# Substitutions in a minibinder against an ArsR-type domain

A phenylalanine near the target's C-terminus offers a broad aromatic surface, and side chains from two helices of the starting binder gather around it. The target is an HTH arsR-type domain-containing protein from Bacteroidota, possibly a single domain of it, and the binder is a 93-residue helical minibinder. All structures and binding effects here are computed, not measured.

Target sequence: MRKTKVTFDNEKLHVSCELMRALAHPLRLKILEFIDMNDCIHVNKIYNTLNLEQSITSQHLRILRLAGVVEANRDGKYIHYTINYDIVEKAKRAVNRFLGK

Starting binder: DDEFEKELEKIKKSGGNFTYEQIIKMLQLIIEKLEEIKEELEEQGGDEKLIKQLEDVIEDFKEQKEAAEKNKKYKVPPIVILIAAANIQYILN

Predicted structure:
Amino acid sequence: MRKTKVTFDNEKLHVSCELMRALAHPLRLKILEFIDMNDCIHVNKIYNTLNLEQSITSQHLRILRLAGVVEANRDGKYIHYTINYDIVEKAKRAVNRFLGK
Amino acid sequence: DDEFEKELEKIKKSGGNFTYEQIIKMLQLIIEKLEEIKEELEEQGGDEKLIKQLEDVIEDFKEQKEAAEKNKKYKVPPIVILIAAANIQYILN
Repeated sequence: MRKTKVTFDNEKLHVSCELMRALAHPLRLKILEFIDMNDCIHVNKIYNTLNLEQSITSQHLRILRLAGVVEANRDGKYIHYTINYDIVEKAKRAVNRFLGK
Repeated sequence: DDEFEKELEKIKKSGGNFTYEQIIKMLQLIIEKLEEIKEELEEQGGDEKLIKQLEDVIEDFKEQKEAAEKNKKYKVPPIVILIAAANIQYILN
């Protein structure tokens, strides 16, 4: 039996869902690993190297960008992706506090 | 209290180390907890965009669990589980 219903904070829910979704999909984890290994990379190198359709790759990158995990930077007619390591460090610290470290 | 919280306490005591079986179990518990959160949000008449976000997260975790079940060599990074657990607690508190 539930004793008290949870009151949801819309902003907490939104932010939490974006971060969880960024890491929830196996293909997004593979894309993140690839960007991390290459430091700064064109979107077409991502989908060509990982043998993915351009539309699928762009959709996954959009999810990562909206969560703040990657940044998109235009360099002329090309878009490059880099990992936002400030967010990664914040996530590591949150995990360590969760674990009691 | 519930199985999610009990398993989470075990993981906290182990310092965040996971066996393959614990990863699969935690993925299932995460999915179940997110479905419970979604159902509660629906009952309260919550924002349809937020409900859709939860559905998308749930579906992605289901794909992650399926990938891990089909290939034991596929290793889900423990950070994925820990971030999800921390965010679920954040949502509920």

That phenylalanine is target F98, met by binder helices 1 and 4. Binder helix 2 covers target F8, and helix 3 runs along the target from L13 to R28. Each trial makes substitutions in the baseline, meaning the best design so far, and is compared with it.

## Trial 1: L50->D

Binder L50, in helix 3, packs against target N10, L13 and H14. With L50->D, predicted binding comes out much weaker than for the baseline.

The aspartate touches target F8 instead, and the binder shifts, giving up contacts with target M20 and F98. A short, charged side chain is probably a poor cover for the nonpolar surface around L13. The substitution is dropped.

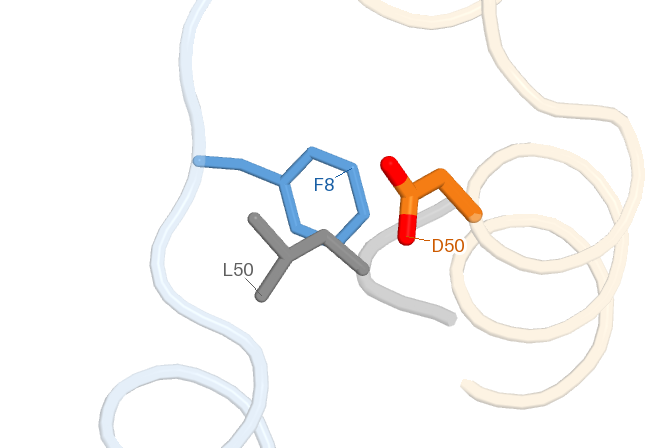
L50->D near target F8, with the old binder laid onto the new pose; in the close-ups, old side chains are gray, new ones orange and target residues blue. Throughout, dashed lines are the polar contacts of just the one model drawn; the discussion ignores those that don't recur across predictions.

## Trial 2: E63->H + P77->M

Binder E63, in helix 3, hydrogen-bonds to target H25, while P77, in the loop before helix 4, only grazes target L29. The pair, when placed in the baseline, shifts predicted binding unfavorably.

H63 finds no stable partner. M77 packs against target P26 and L29, but binder Q64 loses its contact with P26. The lost hydrogen bond or the loss of proline's rigidity could each be responsible. Neither substitution is kept.

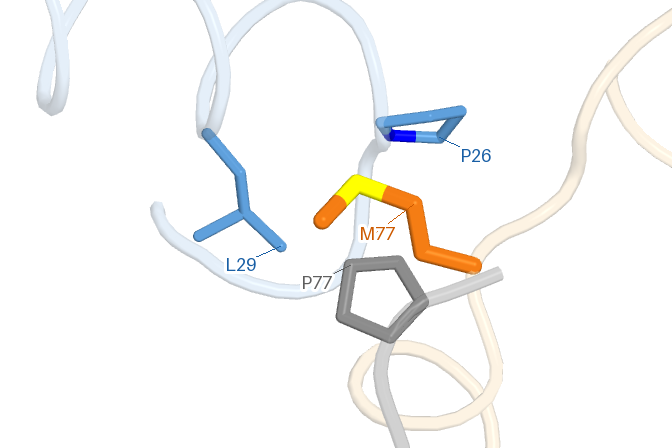
P77->M with target P26 and L29.

## Trial 3: D56->L

Binder D56, in helix 3, lies against target R21 and forms a salt bridge with it. The D56->L variant is predicted to bind the target better.

Leucine gives up the salt bridge but still packs on R21. Arginine has a nonpolar stem that leucine can cover, and binder D60 is already placed to pair with its charge. Leucine also favors a helix more than aspartate does, which may contribute. This variant becomes the baseline.

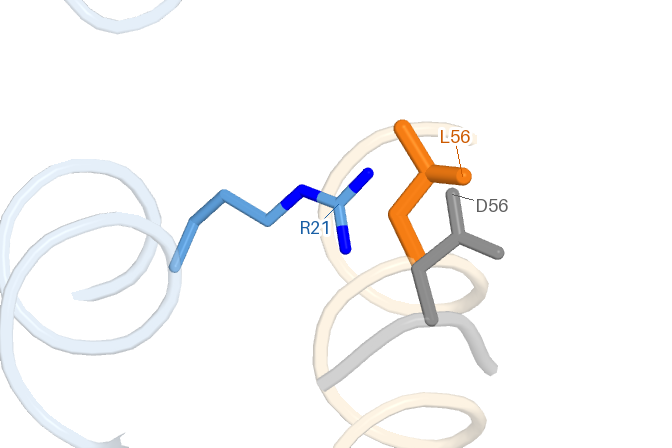
D56->L beside target R21.

## Trial 4: V57->I + Y90->I

Binder V57, in helix 3, sits against target C17, M20 and R21, and Y90, in helix 4, rests on target K12. With both isoleucines on the binder, predicted binding is up relative to the baseline.

Each keeps its predecessor's partners. Elsewhere, binder L34 gains contact with target M20, while binder L50 loses target N10. The extra carbon at 57 may fill its space more snugly, and I90 may suit the lysine's stem, but the trial does not separate their effects. Both are carried forward.

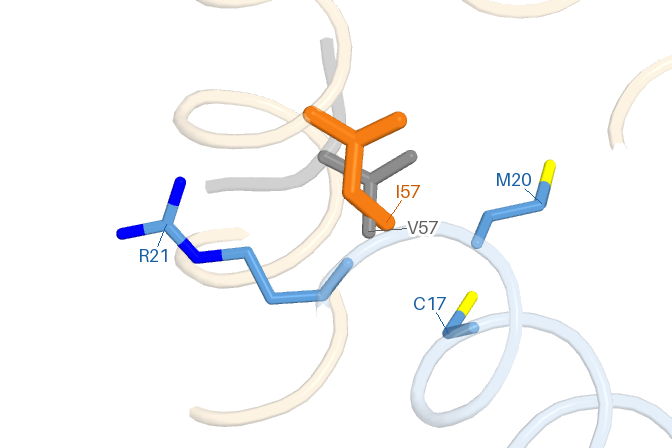
V57->I with target C17, M20 and R21.

## Trial 5: I90->Q

Binder I90 now packs against target K12. With I90->Q, computed binding comes out weaker than for the baseline.

Glutamine only brushes target K12, S16 and R97, and a new salt bridge between binder E43 and target R2 does not make up the difference. Both tyrosine and isoleucine pack on K12, which suggests that the position benefits from a nonpolar surface against the lysine's carbon chain. I90 stays.

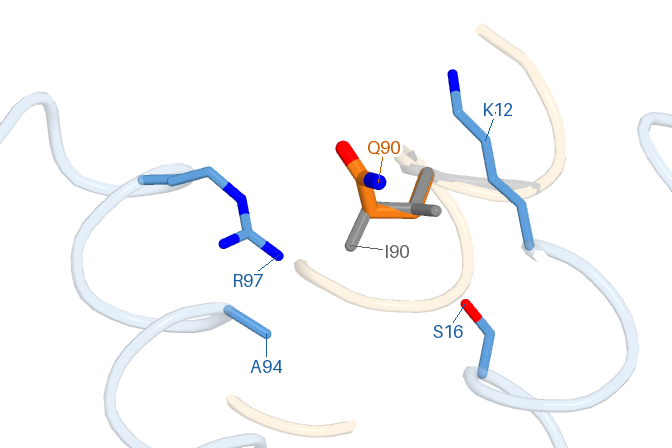
I90->Q with target K12, S16, A94 and R97.

## Trial 6: A85->F + Q89->M

Binder A85 and Q89, a turn apart in helix 4, both touch target F98. Placed in the baseline, these substitutions shift predicted binding sharply for the worse.

M89 reaches target A94, V95 and F98, but F85 makes no lasting contact. The binder moves, separating its K12 from target F98 and breaking the salt bridge from its D60 to target R28. There may be too little room for a ring at 85, although the methionine could share the blame. Both are discarded.

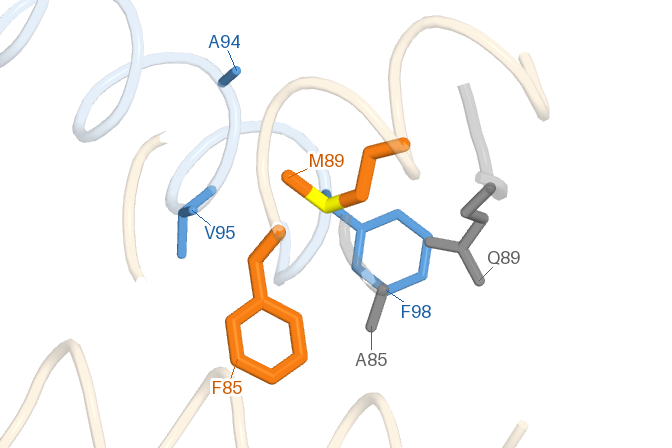
A85->F + Q89->M with target A94, V95 and F98.

## Trial 7: P77->S

In the current baseline, binder loop residue P77 packs against target P26. The P77->S variant is predicted to bind the target worse.

Serine holds no steady contact with the target. Proline offers a small nonpolar ring and restricts the backbone, so it may both cover P26 and shape the loop. That would also fit trial 2, where flexible methionine made contacts in a design that still fell behind. Proline is retained.

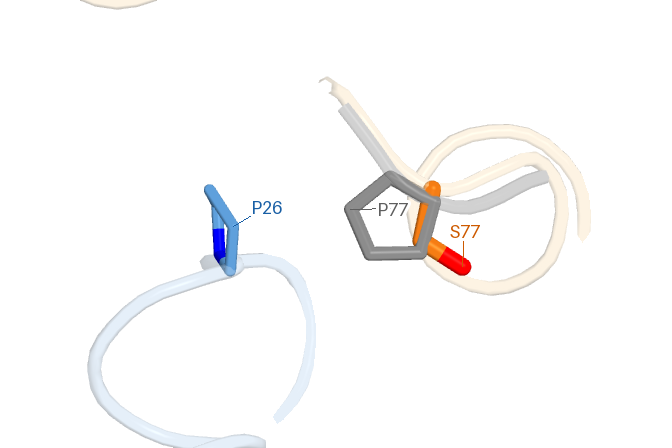
P77->S near target P26.

## Trial 8: I37->V

Binder I37, in helix 2, packs on target F8. With valine here on the binder, predicted binding is essentially flat against the baseline.

Valine still reaches F8. Several other binder side chains share that ring, which may explain why one carbon fewer matters little. The baseline keeps I37.

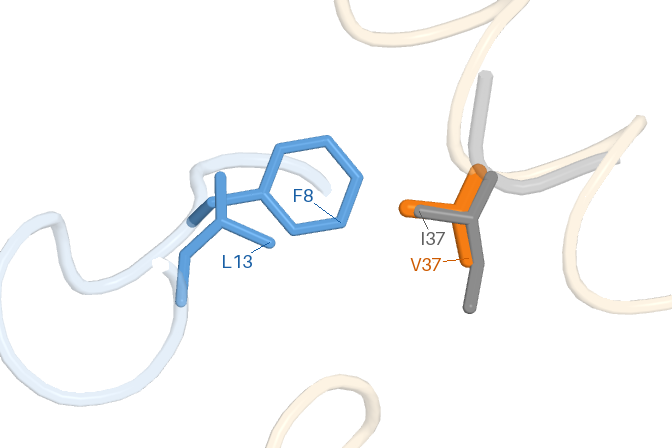
I37->V with target F8 and L13.

## Trial 9: L82->V + L92->F

Binder L82, in helix 4, spans target V95, F98 and L99, while L92, at the end of that helix, just skims target V6. With L82->V + L92->F, modelled binding comes out far weaker than for the baseline.

F92 packs on V6, but V82 retains only V95, and binder I79 and A86 lose contacts with the same target helix. Valine's branching close to the backbone may disturb helix 4, or the new ring may fit badly. The cause is not isolated, and neither substitution is kept.

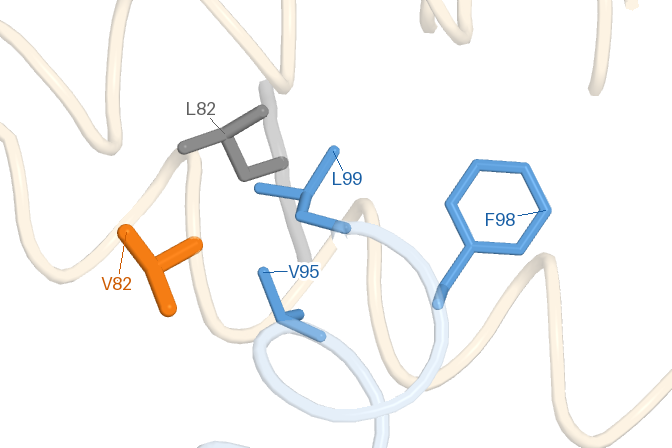
L82->V with target V95, F98 and L99.

## Trial 10: K12->I + V76->T

Binder K12, in helix 1, lies against target F98, and binder loop residue V76 touches target P26. Together in the baseline, the substitutions cause a large unfavorable shift in predicted binding.

I12 meets target V95 and N96 instead, and T76 has no stable contact. In the altered pose, binder L8 also leaves F98, and binder L56 and D60 lose their packing and salt bridge with target R21. Lysine's long stem may suit the ring better, and threonine's hydroxyl may suit P26 poorly; either could start the rearrangement. The baseline stands.

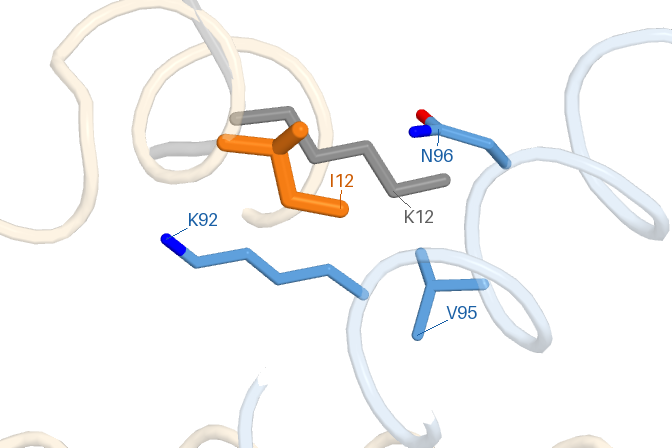
K12->I with target K92, V95 and N96, with the old binder laid onto the new pose.

## Trial 11: I57->A

Binder I57 contacts target C17, M20 and R21 from the middle of helix 3. The I57->A variant is predicted to bind the target much worse.

Alanine touches only R21, and binder P77 and V80 lose some contacts around target A24 to P26. Valine and isoleucine both reach C17 and M20, so the likely problem is a gap over these nonpolar, sulfur-containing side chains. I57 remains.

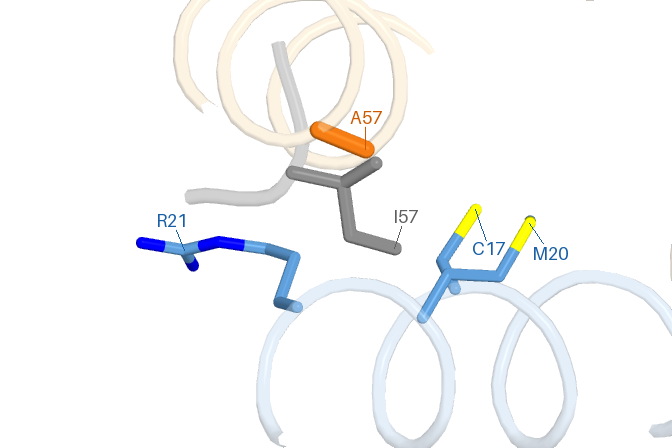
I57->A with target C17, M20 and R21.

## Trial 12: E43->K + L82->Q

Binder E43, in helix 2, has no steady target contact in this baseline, whereas L82 packs on target V95, F98 and L99. With this pair on the binder, computed binding is about level with the baseline.

K43 also lacks a partner. Q82 keeps only V95, which binder I83 now touches too. Since V82 lost the same contacts in trial 9, their loss alone probably does not explain that large drop, unless K43 compensates here in some unseen way. The pair is not adopted.

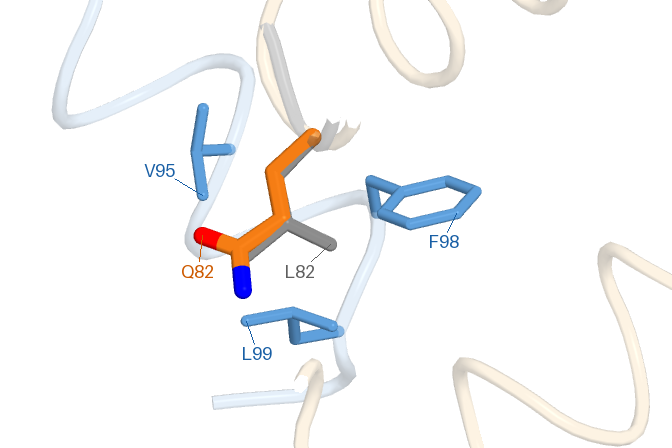
L82->Q with target V95, F98 and L99.

## Trial 13: A85->I + Q89->L

Binder A85 and Q89 again start out against target F98. With A85->I + Q89->L, predicted binding comes out much weaker than for the baseline.

L89 packs on target V95 and F98, while I85 hardly reaches V95. As in trial 6, the pose changes, binder K12 leaves F98 and binder D60 loses target H25 and R28. Both trials enlarge 85 and make 89 nonpolar, so crowding is plausible but cannot be pinned on one position. Both substitutions are dropped.

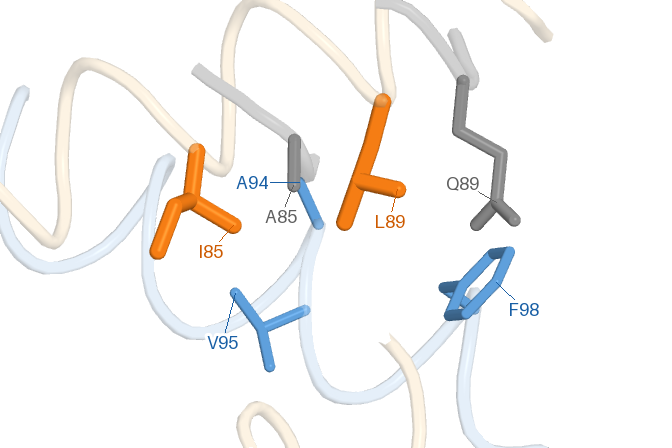
A85->I + Q89->L with target A94, V95 and F98.

## Trial 14: L8->M + I37->V

Binder L8, in helix 1, packs on target F98, and binder I37 on target F8. Introducing both substitutions into the baseline shifts predicted binding strongly downward.

V37 keeps its contact, but M8 lies against target V95 instead of F98, and binder A86 loses target A94. Because I37->V alone was neutral on this same baseline, L8->M is the likely cause. Leucine's compact, branched end may seat against the ring better than flexible methionine does. Neither is carried forward.

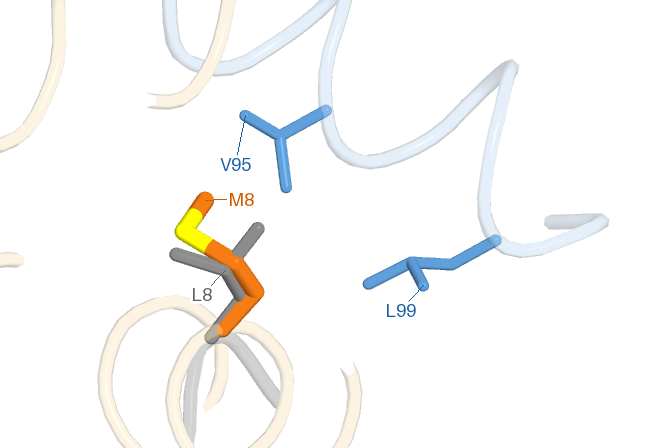
L8->M with target V95 and L99, with the old binder laid onto the new pose.

## Trial 15: L54->M

Binder L54, in helix 3, touches target C17. The L54->M variant is predicted to bind the target about as well as the baseline.

Methionine preserves the C17 contact, suggesting that this spot accepts either shape of a similarly sized nonpolar side chain. L54 is retained.

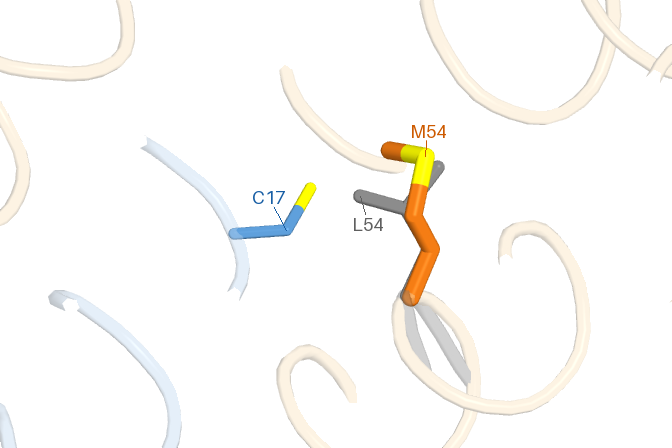
L54->M beside target C17.

## Trial 16: V80->Y

Binder V80, early in helix 4, sits against target A24, H25 and P26. With tyrosine here on the binder, predicted binding is down relative to the baseline.

Y80 touches the same residues, but binder Q64 loses its hydrogen bond to the backbone of target A24. The bulky ring may crowd this target loop and displace the glutamine. V80 stays.

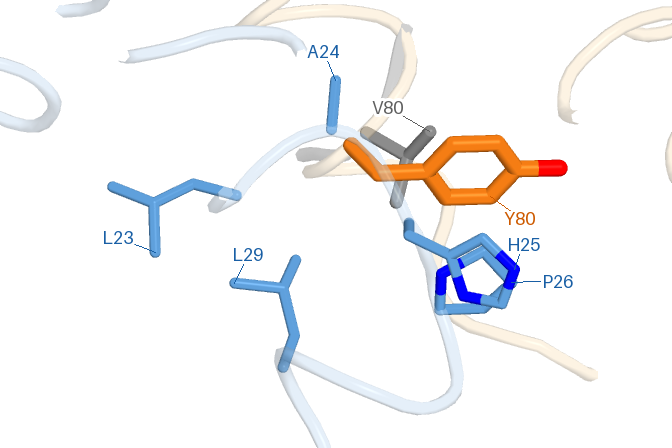
V80->Y with target L23, A24, H25, P26 and L29.

## The best design

The best design comes from trial 4 and carries D56->L + V57->I + Y90->I. It is predicted to bind much better than the starting binder, and its modelled interface is confident.

Final binder: DDEFEKELEKIKKSGGNFTYEQIIKMLQLIIEKLEEIKEELEEQGGDEKLIKQLELIIEDFKEQKEAAEKNKKYKVPPIVILIAAANIQIILN

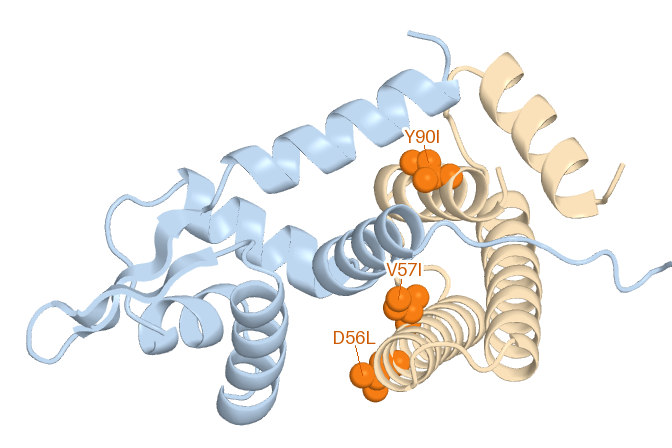
The final complex, with the target pale blue, the binder pale orange and side chains that differ from the start as orange spheres.

## What the target wants

Along binder helix 3, the predictions favor nonpolar side chains: leucine at 50 over target L13, leucine at 56 against target R21, and a residue large enough at 57 to reach target C17 and M20. Aspartate at 50 and alanine at 57 carry large predicted penalties. The best design also keeps polar anchors, with binder D60 pairing with target R21 and R28, and binder Q64 bonding to the backbone of target A24.

Around target F98, the predictions favor the existing binder L8, K12, A85 and Q89, although much of that evidence comes from paired substitutions. Near target P26, they favor proline at binder 77 and compact valine over tyrosine at 80. Against target K12, they favor isoleucine over glutamine at binder 90. Binder positions 37 and 54 tolerate the conservative nonpolar swaps tried.

Overall, the predictions favor closely fitted nonpolar packing. They argue against shrinking the side chain at 57, putting polar groups at 50, 77 or 90, and adding bulk beside target F98 or the A24 to P26 loop.